Mutational analysis of a nanobody against a MazF family toxin

The surface covered by this nanobody spans strands, helices and loops of a MazF family toxin from Lentilactobacillus kisonensis. The strands present hydrophobic side chains alongside arginines and glutamates, while the helices and loops add aromatic rings, further charges and backbone groups available for hydrogen bonding. All structures and outcomes here are computed, so the effects are plausible predictions that no experiment has checked.

Target sequence: MTASMKKNDVGLAYVEFDDGSGGKRRPVLIVEDRGSYYATFSITTKFSSKSKRIQSIYFEIHEWAASGLRRPSWIDVGHVVRLEKTIKIQYIGKLQINDAQRFLKFLKEHYPNNIES

Starting nanobody sequence: QVQLQESGGGLVQAGGSLRLSCKASGITFSRYQTTWYRQAPGKERELVALINIYGSTKTVDSVKGRFTISRDNVQNTVYLEMNNLKPEDTAVYYCNAIYPYPLSDYWGQGTQVTVSS

Structure prediction before any mutation:
Amino acid sequence: MTASMKKNDVGLAYVEFDDGSGGKRRPVLIVEDRGSYYATFSITTKFSSKSKRIQSIYFEIHEWAASGLRRPSWIDVGHVVRLEKTIKIQYIGKLQINDAQRFLKFLKEHYPNNIES
Amino acid sequence: QVQLQESGGGLVQAGGSLRLSCKASGITFSRYQTTWYRQAPGKERELVALINIYGSTKTVDSVKGRFTISRDNVQNTVYLEMNNLKPEDTAVYYCNAIYPYPLSDYWGQGTQVTVSS
């Protein structure tokens, strides 16, 4: 696919499992175009089976269907995935405005200042 | 000022072992996803192993079972333990740290690993 992705777009891309045993196509949220790659967050439907610590940094998408997702879904901000621009990303939608506003607030609350000064 | 410094590279015989270190100043590794990359002459830089902010790790198939990534939060250091080294592991190894919000991305200068037959 040659179309450029934008911040808050939702796409489908091949993402390897954490243990390196393979992967599958799954939704990702485009965070930033870094020139040679897109920085993305994984989107998952697996929330209730995660520890409380992991759940605390998952963001619930309220309008997931309008964003092109088929099931209730969460953004995993603890897992940044680099997708080289040569990797095919299928556009399926974008984060809706109310969810995008809530997400920015969530990020500011959970990641205030990461550099000590 | 953020700095990542790799060490532990060198010349080693095939079948041997090395332990690479990436020591950080200006950031706390436990809040970052850290990745080891390598680049052989004439090749593109490739991911070797990562450790996310949850402490979960991933290694690529070509080094699975031979390389292990770990993090020491007390010493603020990420390691790559490399065993059963092969000549094709010869490369400059780079440490990368990425923080999800605001998106912050840091690289070390690299350390040379040379595996002789």
């Amino acid at each position: 696919m040659t179309a450029s992705m934008k911040k808050n777009d939702v796409g489908l891309a091949y993402v390897e499992f954490d243990d390196g045993s393979g992967g599958k196509r799954r939704p990702v949220l485009i965070v930033e175009d870094r020139g040679s790659y897109y920085a993305t967050f994984s989107i998952t439907t697996k929330f209730s089976s995660k520890s409380k610590r992991i759940q605390s940094i998952y963001f619930e998408i309220h309008e997931w269907a309008a964003s092109g997702l088929r099931r209730p879904s969460w953004i995993d901000v603890g897992h940044v995935v680099r997708l080289e621009k040569t990797i095919k990303i299928q556009y399926i939608g974008k984060l809706q405005i109310n969810d995008a506003q809530r997400f920015l607030k969530f990020l500011k609350e959970h990641y205030p200042n990461n550099i000590e000064s | 000022q953020v700095q990542l410094q790799e060490s532990g590279g060198g010349l080693v015989q095939a079948g041997g072992s090395l332990r690479l270190s990436c020591k950080a100043s200006g950031i706390t590794f436990s809040r970052y996803q850290t990745t080891w990359y390598r680049q052989a002459p004439g090749k593109e830089r490739e991911l070797v192993a990562l450790i996310n902010i949850y402490g979960s790790t991933k290694t690529v198939d070509s080094v699975k079972g031979r390389f292990t990534i770990s993090r020491d939060n007390v010493q603020n250091t990420v390691y790559l333990e490399m065993n059963n080294l092969k000549p094709e592991d010869t490369a400059v190894y780079y440490c990368n740290a990425i923080y999800p919000y605001p998106l912050s991305d840091y690289w070390g200068q690299g350390t040379q690993v040379t595996v002789s037959s």

Residues are numbered sequentially along each chain, without an antibody numbering scheme. The nanobody's three variable loops are CDR1, CDR2 and CDR3. Each mutant is made from, and compared with, the best design so far, called the incumbent.

1. Gln33Tyr in CDR1, with Tyr101Leu and Tyr106Gly in CDR3, ranks worse than the starting design. Originally, Gln33 hydrogen-bonds to the backbone of target Val80, Tyr101 lies against target Leu104, Leu107, Lys108 and Tyr111, and Tyr106 only grazes the toxin. The mutant cannot be placed reliably. Losing the glutamine's hydrogen bond or the broad ring at 101 could be responsible, but the mutations cannot be judged separately, and none is kept.

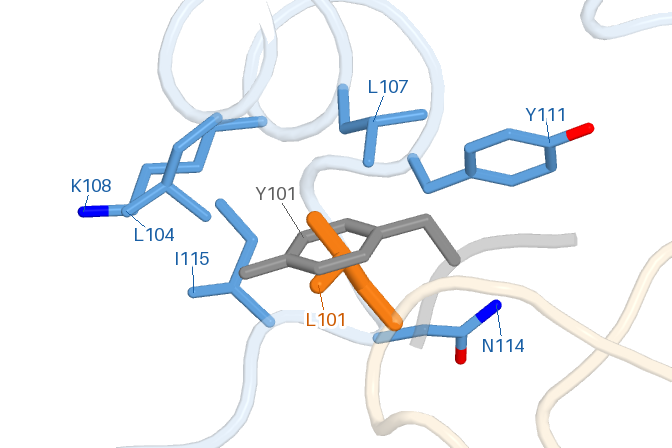
Tyr101Leu, with the old side chain gray, the new one orange, and target residues including Leu104, Leu107, Lys108 and Tyr111 blue. Only one of the repeated predictions is pictured each time, with dashes for its possible hydrogen bonds; the text counts only contacts that most of the models share.

2. Asp105Thr in CDR3 is predicted to be damaging and is discarded. The aspartate forms salt bridges with target Arg34 and Arg82 and a hydrogen bond with target Tyr37. With threonine, no dependable complex emerges, probably because a neutral hydroxyl cannot replace a carboxylate that pairs with two positive side chains.

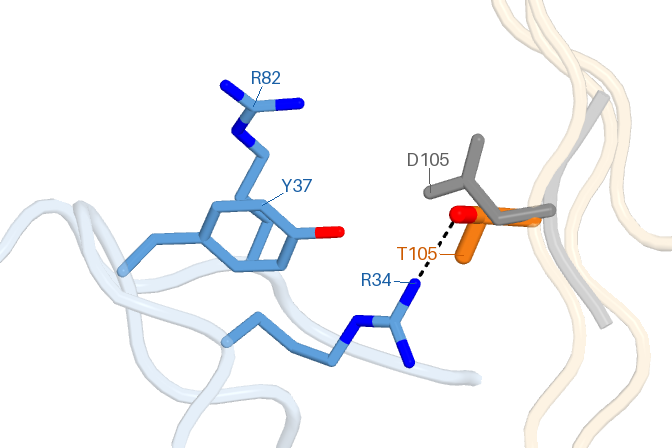
Asp105Thr beside target Arg34, Tyr37 and Arg82.

3. Thr28Pro and Arg31Leu in CDR1, with Tyr99Gly in CDR3, underperform in silico. In the incumbent, Thr28 has no consistent partner, Arg31 brushes target Asn114, and Tyr99 rests on target Tyr111. The mutant's position is uncertain. Removing the aromatic contact is one possible cause, although proline and glycine could also alter the shapes of their loops.

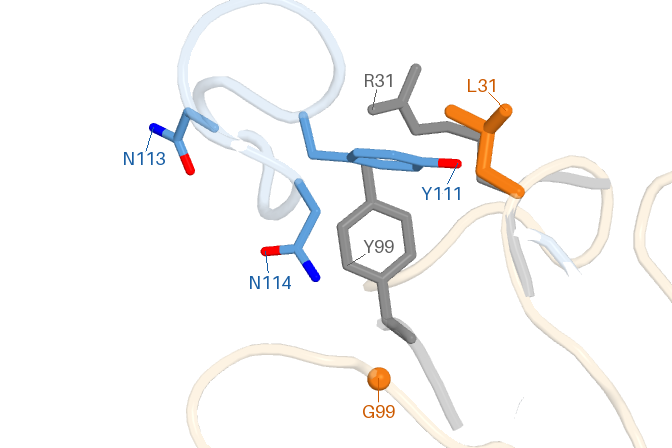
Arg31Leu and Tyr99Gly, superimposed on the earlier design's pose, near target Tyr111, Asn113 and Asn114.

4. Arg31Ser in CDR1 and Asn96Asp in CDR3 are predicted to be tolerated, with no gain to displace the incumbent. Ser31 makes no lasting contact, and Asp96 turns a hydrogen bond with target Arg82 into a salt bridge. Elsewhere, binder Leu50 meets target Phe17, while binder Lys58 loses its packing against target Glu16 and Asp18. These gains and losses may cancel.

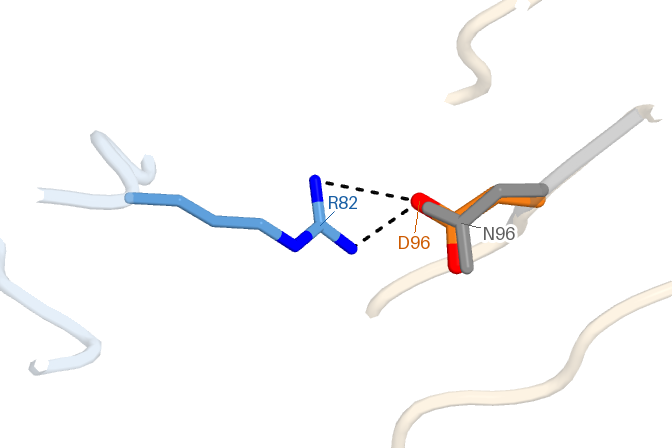
Asn96Asp beside target Arg82.

5. Thr59Tyr in CDR2 ranks about level with the incumbent and is not retained. Threonine scarcely reaches target Gly20, and tyrosine finds no regular partner. The position seems too peripheral for a larger side chain to matter.

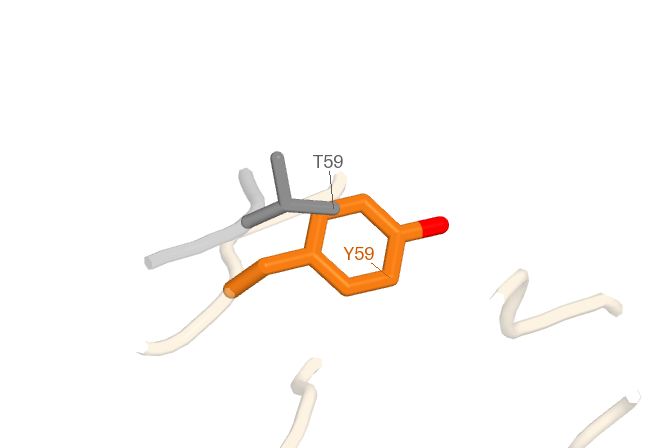
Thr59Tyr, with no target residue near enough to be drawn.

6. Gln33Asn in CDR1 and Asn52Arg in CDR2 leave the ranking essentially unchanged. The shorter amide at 33 bonds to the backbone of target Gly78 instead of Val80. Arg52 replaces marginal contacts with a salt bridge to target Asp18 and a hydrogen bond to target His79. Losses nearby, including the bond from binder Tyr54 to target Asp76, may offset these additions. The starting design stays.

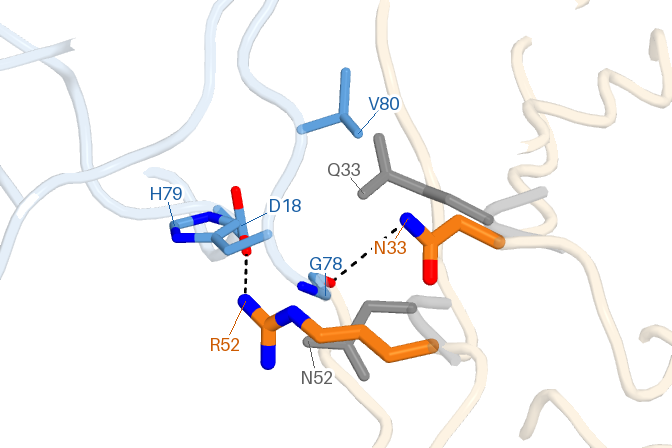
Gln33Asn and Asn52Arg with target Asp18, Gly78, His79 and Val80.

7. Asp105Ser is inferior by the score. As with threonine, the carboxylate that engaged target Arg34, Tyr37 and Arg82 is gone, and the complex cannot be modelled with confidence. Because serine is small and unbranched, lost charge explains both results better than threonine's shape does.

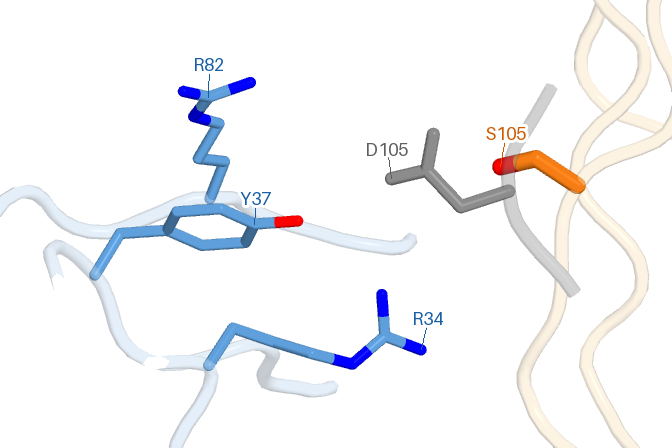
Asp105Ser beside target Arg34, Tyr37 and Arg82.

8. Ile53Phe in CDR2 outperforms the starting design in silico and becomes the incumbent. Isoleucine touched target Ile57 and Gly78, whereas phenylalanine leaves Ile57 and spreads across target Gly78, His79, Val80 and Tyr111. The ring's reach into this partly aromatic patch apparently outweighs losses elsewhere, among them the hydrogen bond between binder Tyr54 and target Asp76.

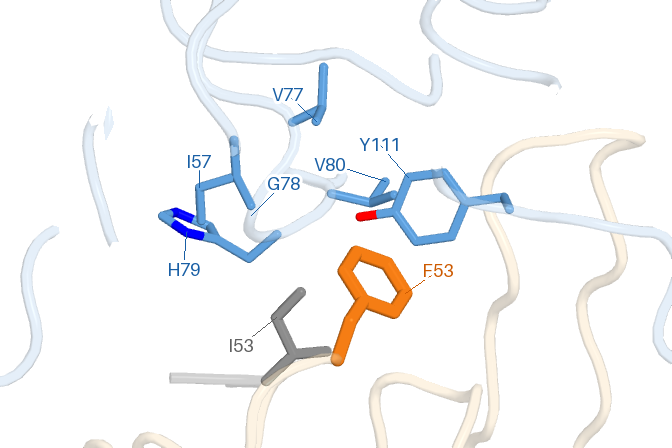
Ile53Phe among target Ile57, Gly78, His79, Val80 and Tyr111.

9. The CDR3 mutant Ile98Val, Tyr101Ile and Leu103Arg ranks far worse. In the incumbent, Ile98 covers target Val80, Tyr101 lies along the target helix bearing Leu104, Leu107 and Lys108, and Leu103 contacts target Glu32, Arg34 and Ala39. No reliable arrangement is found for the mutant. Smaller side chains may leave gaps, and Arg103 may be repelled by target Arg34, but neither explanation is tested alone.

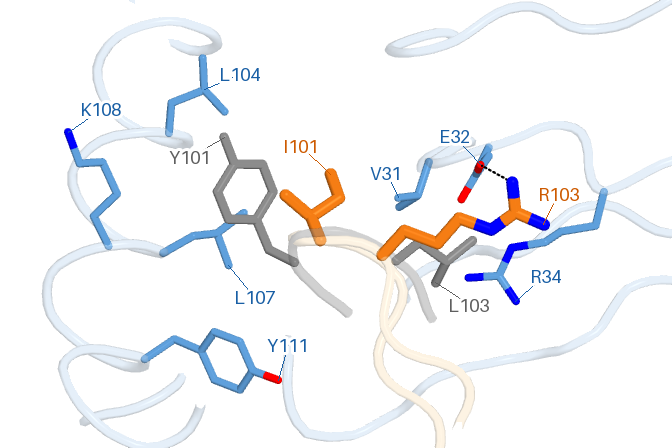
Tyr101Ile and Leu103Arg with target Glu32, Arg34, Leu104, Leu107 and Lys108.

10. Pro100Ile and Leu103Tyr, both in CDR3, are predicted to be damaging. Ile100 keeps proline's contacts with target Phe41 and Tyr111 and adds Val80. Tyr103 keeps leucine's partners and adds a hydrogen bond to target Tyr37. The contacts therefore do not explain the decline, though the loop may miss proline's rigidity. Neither mutation is kept.

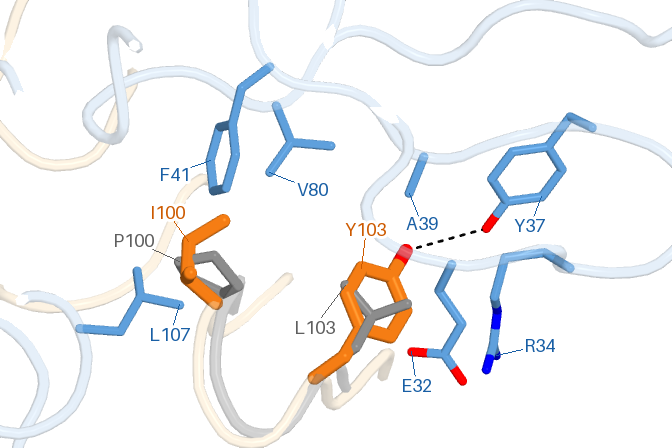
Pro100Ile and Leu103Tyr with target Glu32, Arg34, Tyr37, Phe41 and Val80.

11. Asn52Ala in CDR2 and Tyr101Arg in CDR3 are together predicted to be advantageous, and both are carried forward. Ala52 gives up a hydrogen bond to the backbone of target Gly78, which the backbone of binder Phe53 now engages. Arg101 leaves target Leu104 but still lies against Leu107 and Lys108. It also reaches target Asn113, bonds to the backbone of target Tyr111, and pairs backbone to backbone with target Asn114. Arginine's long aliphatic stem and polar tip plausibly suit this junction of helix and loop.

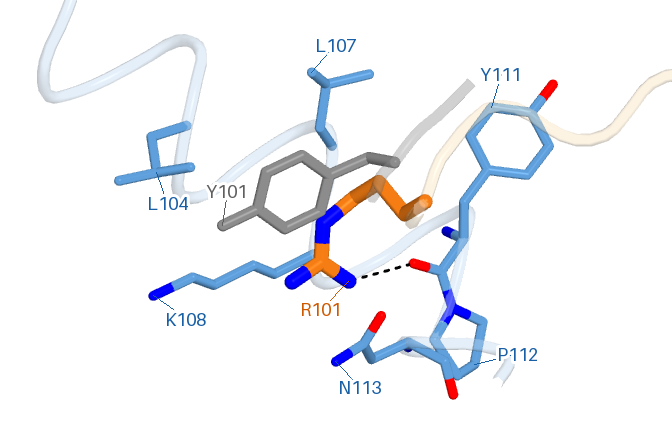
Tyr101Arg with target Leu104, Leu107, Lys108, Tyr111 and Asn113.

12. Gln33Met in CDR1, with Arg101Leu and Pro102Ile in CDR3, is far inferior by the score. The incumbent uses Gln33 and Arg101 to hydrogen-bond to the target backbone, and Pro102 to pack against target Asn113 and Asn114. The mutant has no well-defined placement. Its nonpolar side chains cannot donate hydrogen bonds, and removing a proline may loosen CDR3, so several causes are possible.

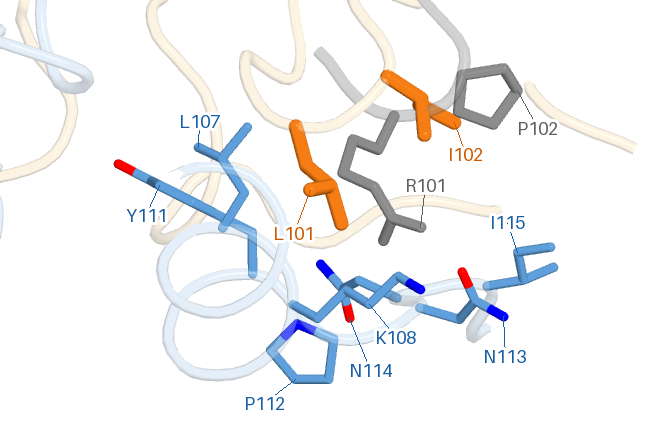
Arg101Leu and Pro102Ile near target Leu107, Lys108, Tyr111, Asn113 and Asn114.

13. The reversion Ala52Asn ranks about the same, so the incumbent keeps alanine. Asparagine packs against target Gly78, which alanine only skims, and the backbone of binder Leu103 gains a bond to target Arg34. Since undoing the change at 52 costs nothing evident, the advance in mutant 11 most likely came from Tyr101Arg.

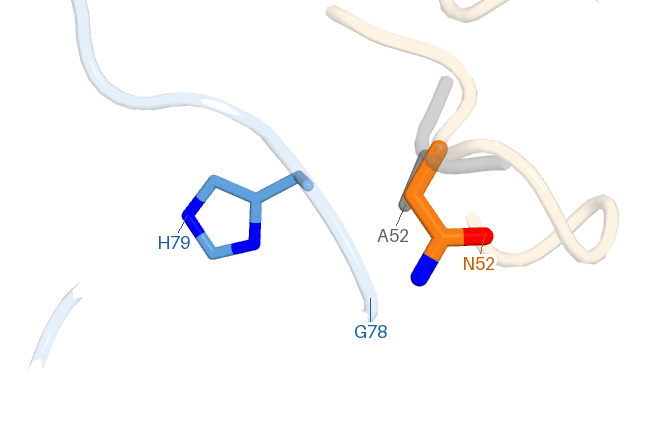
Ala52Asn beside target Gly78 and His79.

14. Ala52Asn combined with Tyr54Arg in CDR2 is superior by the score and becomes the incumbent. Asn52 now hydrogen-bonds to target His79 and the backbone of Gly78. Arg54 gives up tyrosine's contacts with target His110 and Tyr111, stays against target Ile57, and adds bonds to target Ser56 and the backbone of target Arg53, despite the latter's like charge. Binder Pro100 also gains packing against target Phe41 and Val80. As Ala52Asn alone was neutral, the benefit appears to need Arg54, possibly in cooperation with Asn52.

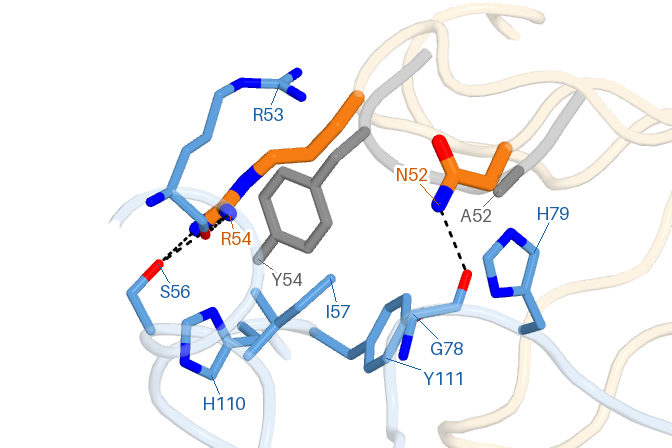
Ala52Asn and Tyr54Arg with target Arg53, Ser56, Ile57, Gly78 and His79.

15. Ile98Ala, Ser104Val and Asp105Thr in CDR3 underperform by a wide margin in silico. Before mutation, Ile98 sits on target Val80, Ser104 lightly touches target Asn114, and Asp105 engages target Tyr37 and Arg82. The mutant cannot be positioned with any certainty. Asp105Thr was already unfavorable alone, and trimming Ile98 may compound the loss.

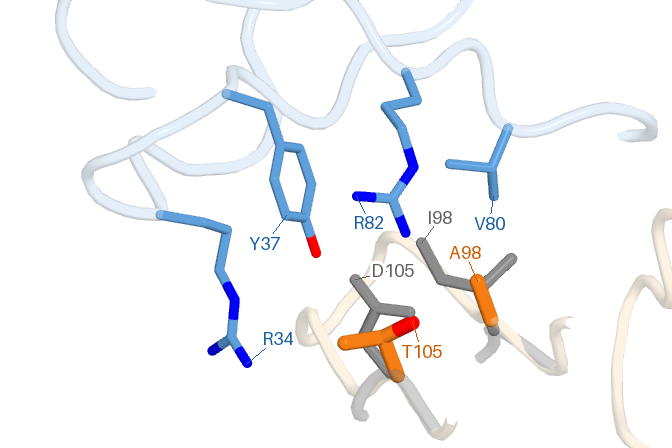
Ile98Ala and Asp105Thr, superimposed on the earlier design's pose, with target Arg34, Tyr37, Val80 and Arg82.

16. Arg54Pro ranks worse and is set aside. Proline preserves the binder's backbone hydrogen bond to target Arg53 but loses arginine's other interactions with target Arg53, Ser56 and Ile57. Its compact ring probably cannot reach along this helix as arginine or tyrosine can. Binder Asp61 also comes near target Asp19, a potentially repulsive pairing.

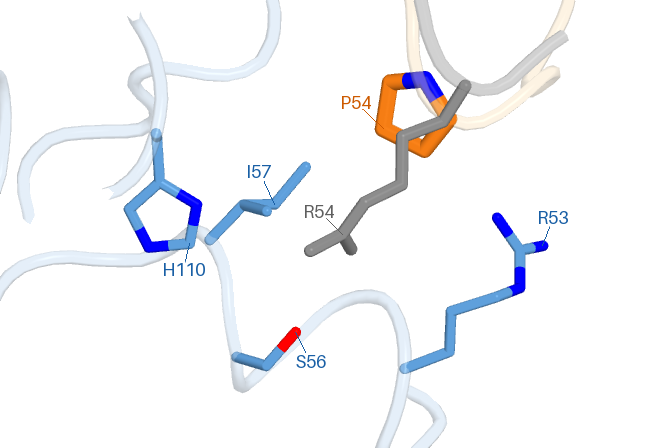
Arg54Pro with target Arg53, Ser56, Ile57 and His110.

17. Phe53Lys and Arg54Tyr in CDR2, with Leu103Val in CDR3, rank better, and all three are kept. Lys53 retains phenylalanine's contact with target Tyr111 and adds a hydrogen bond to the backbone of target His110. Tyr54 trades the bond to target Ser56 for one to His110, and rests on target Ile57 and Gly78. Val103 maintains leucine's packing while its backbone bonds to target Glu32 and Arg34, perhaps because a shorter side chain permits a closer approach. The gain cannot be assigned to any one mutation.

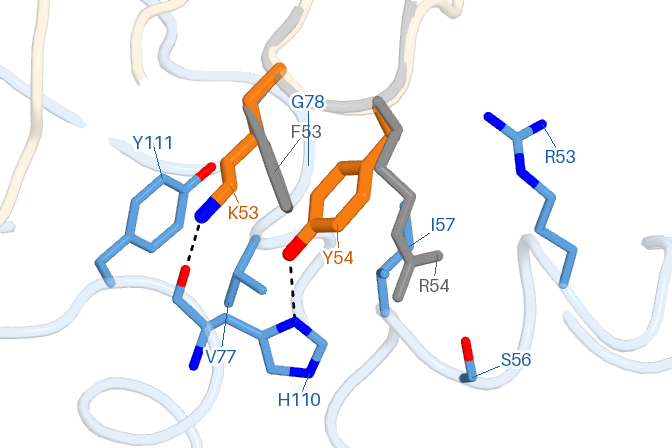
Phe53Lys and Arg54Tyr with target Arg53, Ile57, Gly78, His110 and Tyr111.

Mutant 17 is the best design overall. It ranks far better than the start, and its interface is predicted with confidence. With positions 52 and 54 restored, its net mutations are Ile53Lys, Tyr101Arg and Leu103Val.

Final nanobody sequence: QVQLQESGGGLVQAGGSLRLSCKASGITFSRYQTTWYRQAPGKERELVALINKYGSTKTVDSVKGRFTISRDNVQNTVYLEMNNLKPEDTAVYYCNAIYPRPVSDYWGQGTQVTVSS

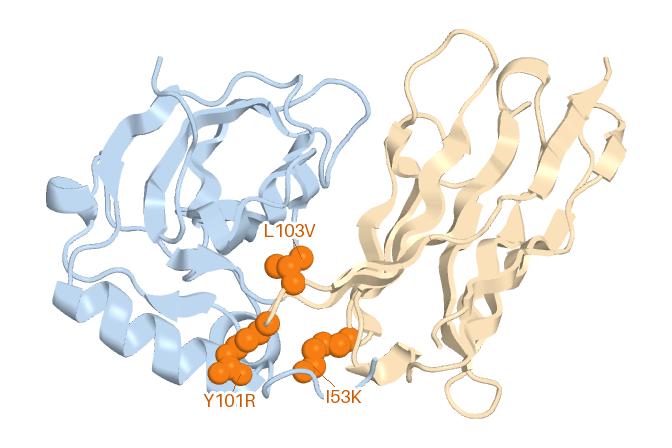
The whole final complex, with the target pale blue, the binder pale orange and the side chains that differ from the start as orange spheres.

Against this target, the predictions favor a CDR3 that combines an acidic anchor with hydrophobic packing. The clearest requirement is binder Asp105, facing target Arg34, Tyr37 and Arg82. Binder Ile98, Tyr99 and Pro100 cover the patch formed by target Phe41, Val80 and Tyr111, although they were only ever changed alongside other residues. Binder position 101 does best with arginine, which can both pack on the helix and bond to the adjoining backbone, and position 103 appears suited to a modest aliphatic residue such as valine or leucine.

In CDR2, the predictions favor side chains long enough to reach target Tyr111 from position 53 (phenylalanine or lysine) and target Ile57 from position 54 (tyrosine or arginine). Binder Gln33 and Asn52 supply hydrogen bonds to the target backbone, though other polar residues are tolerated there. The changes to avoid are a neutral residue at 105, proline at 54, and combinations that strip packing, prolines or hydrogen-bond donors from CDR3. An added salt bridge or a bulkier side chain does not by itself ensure better predicted binding.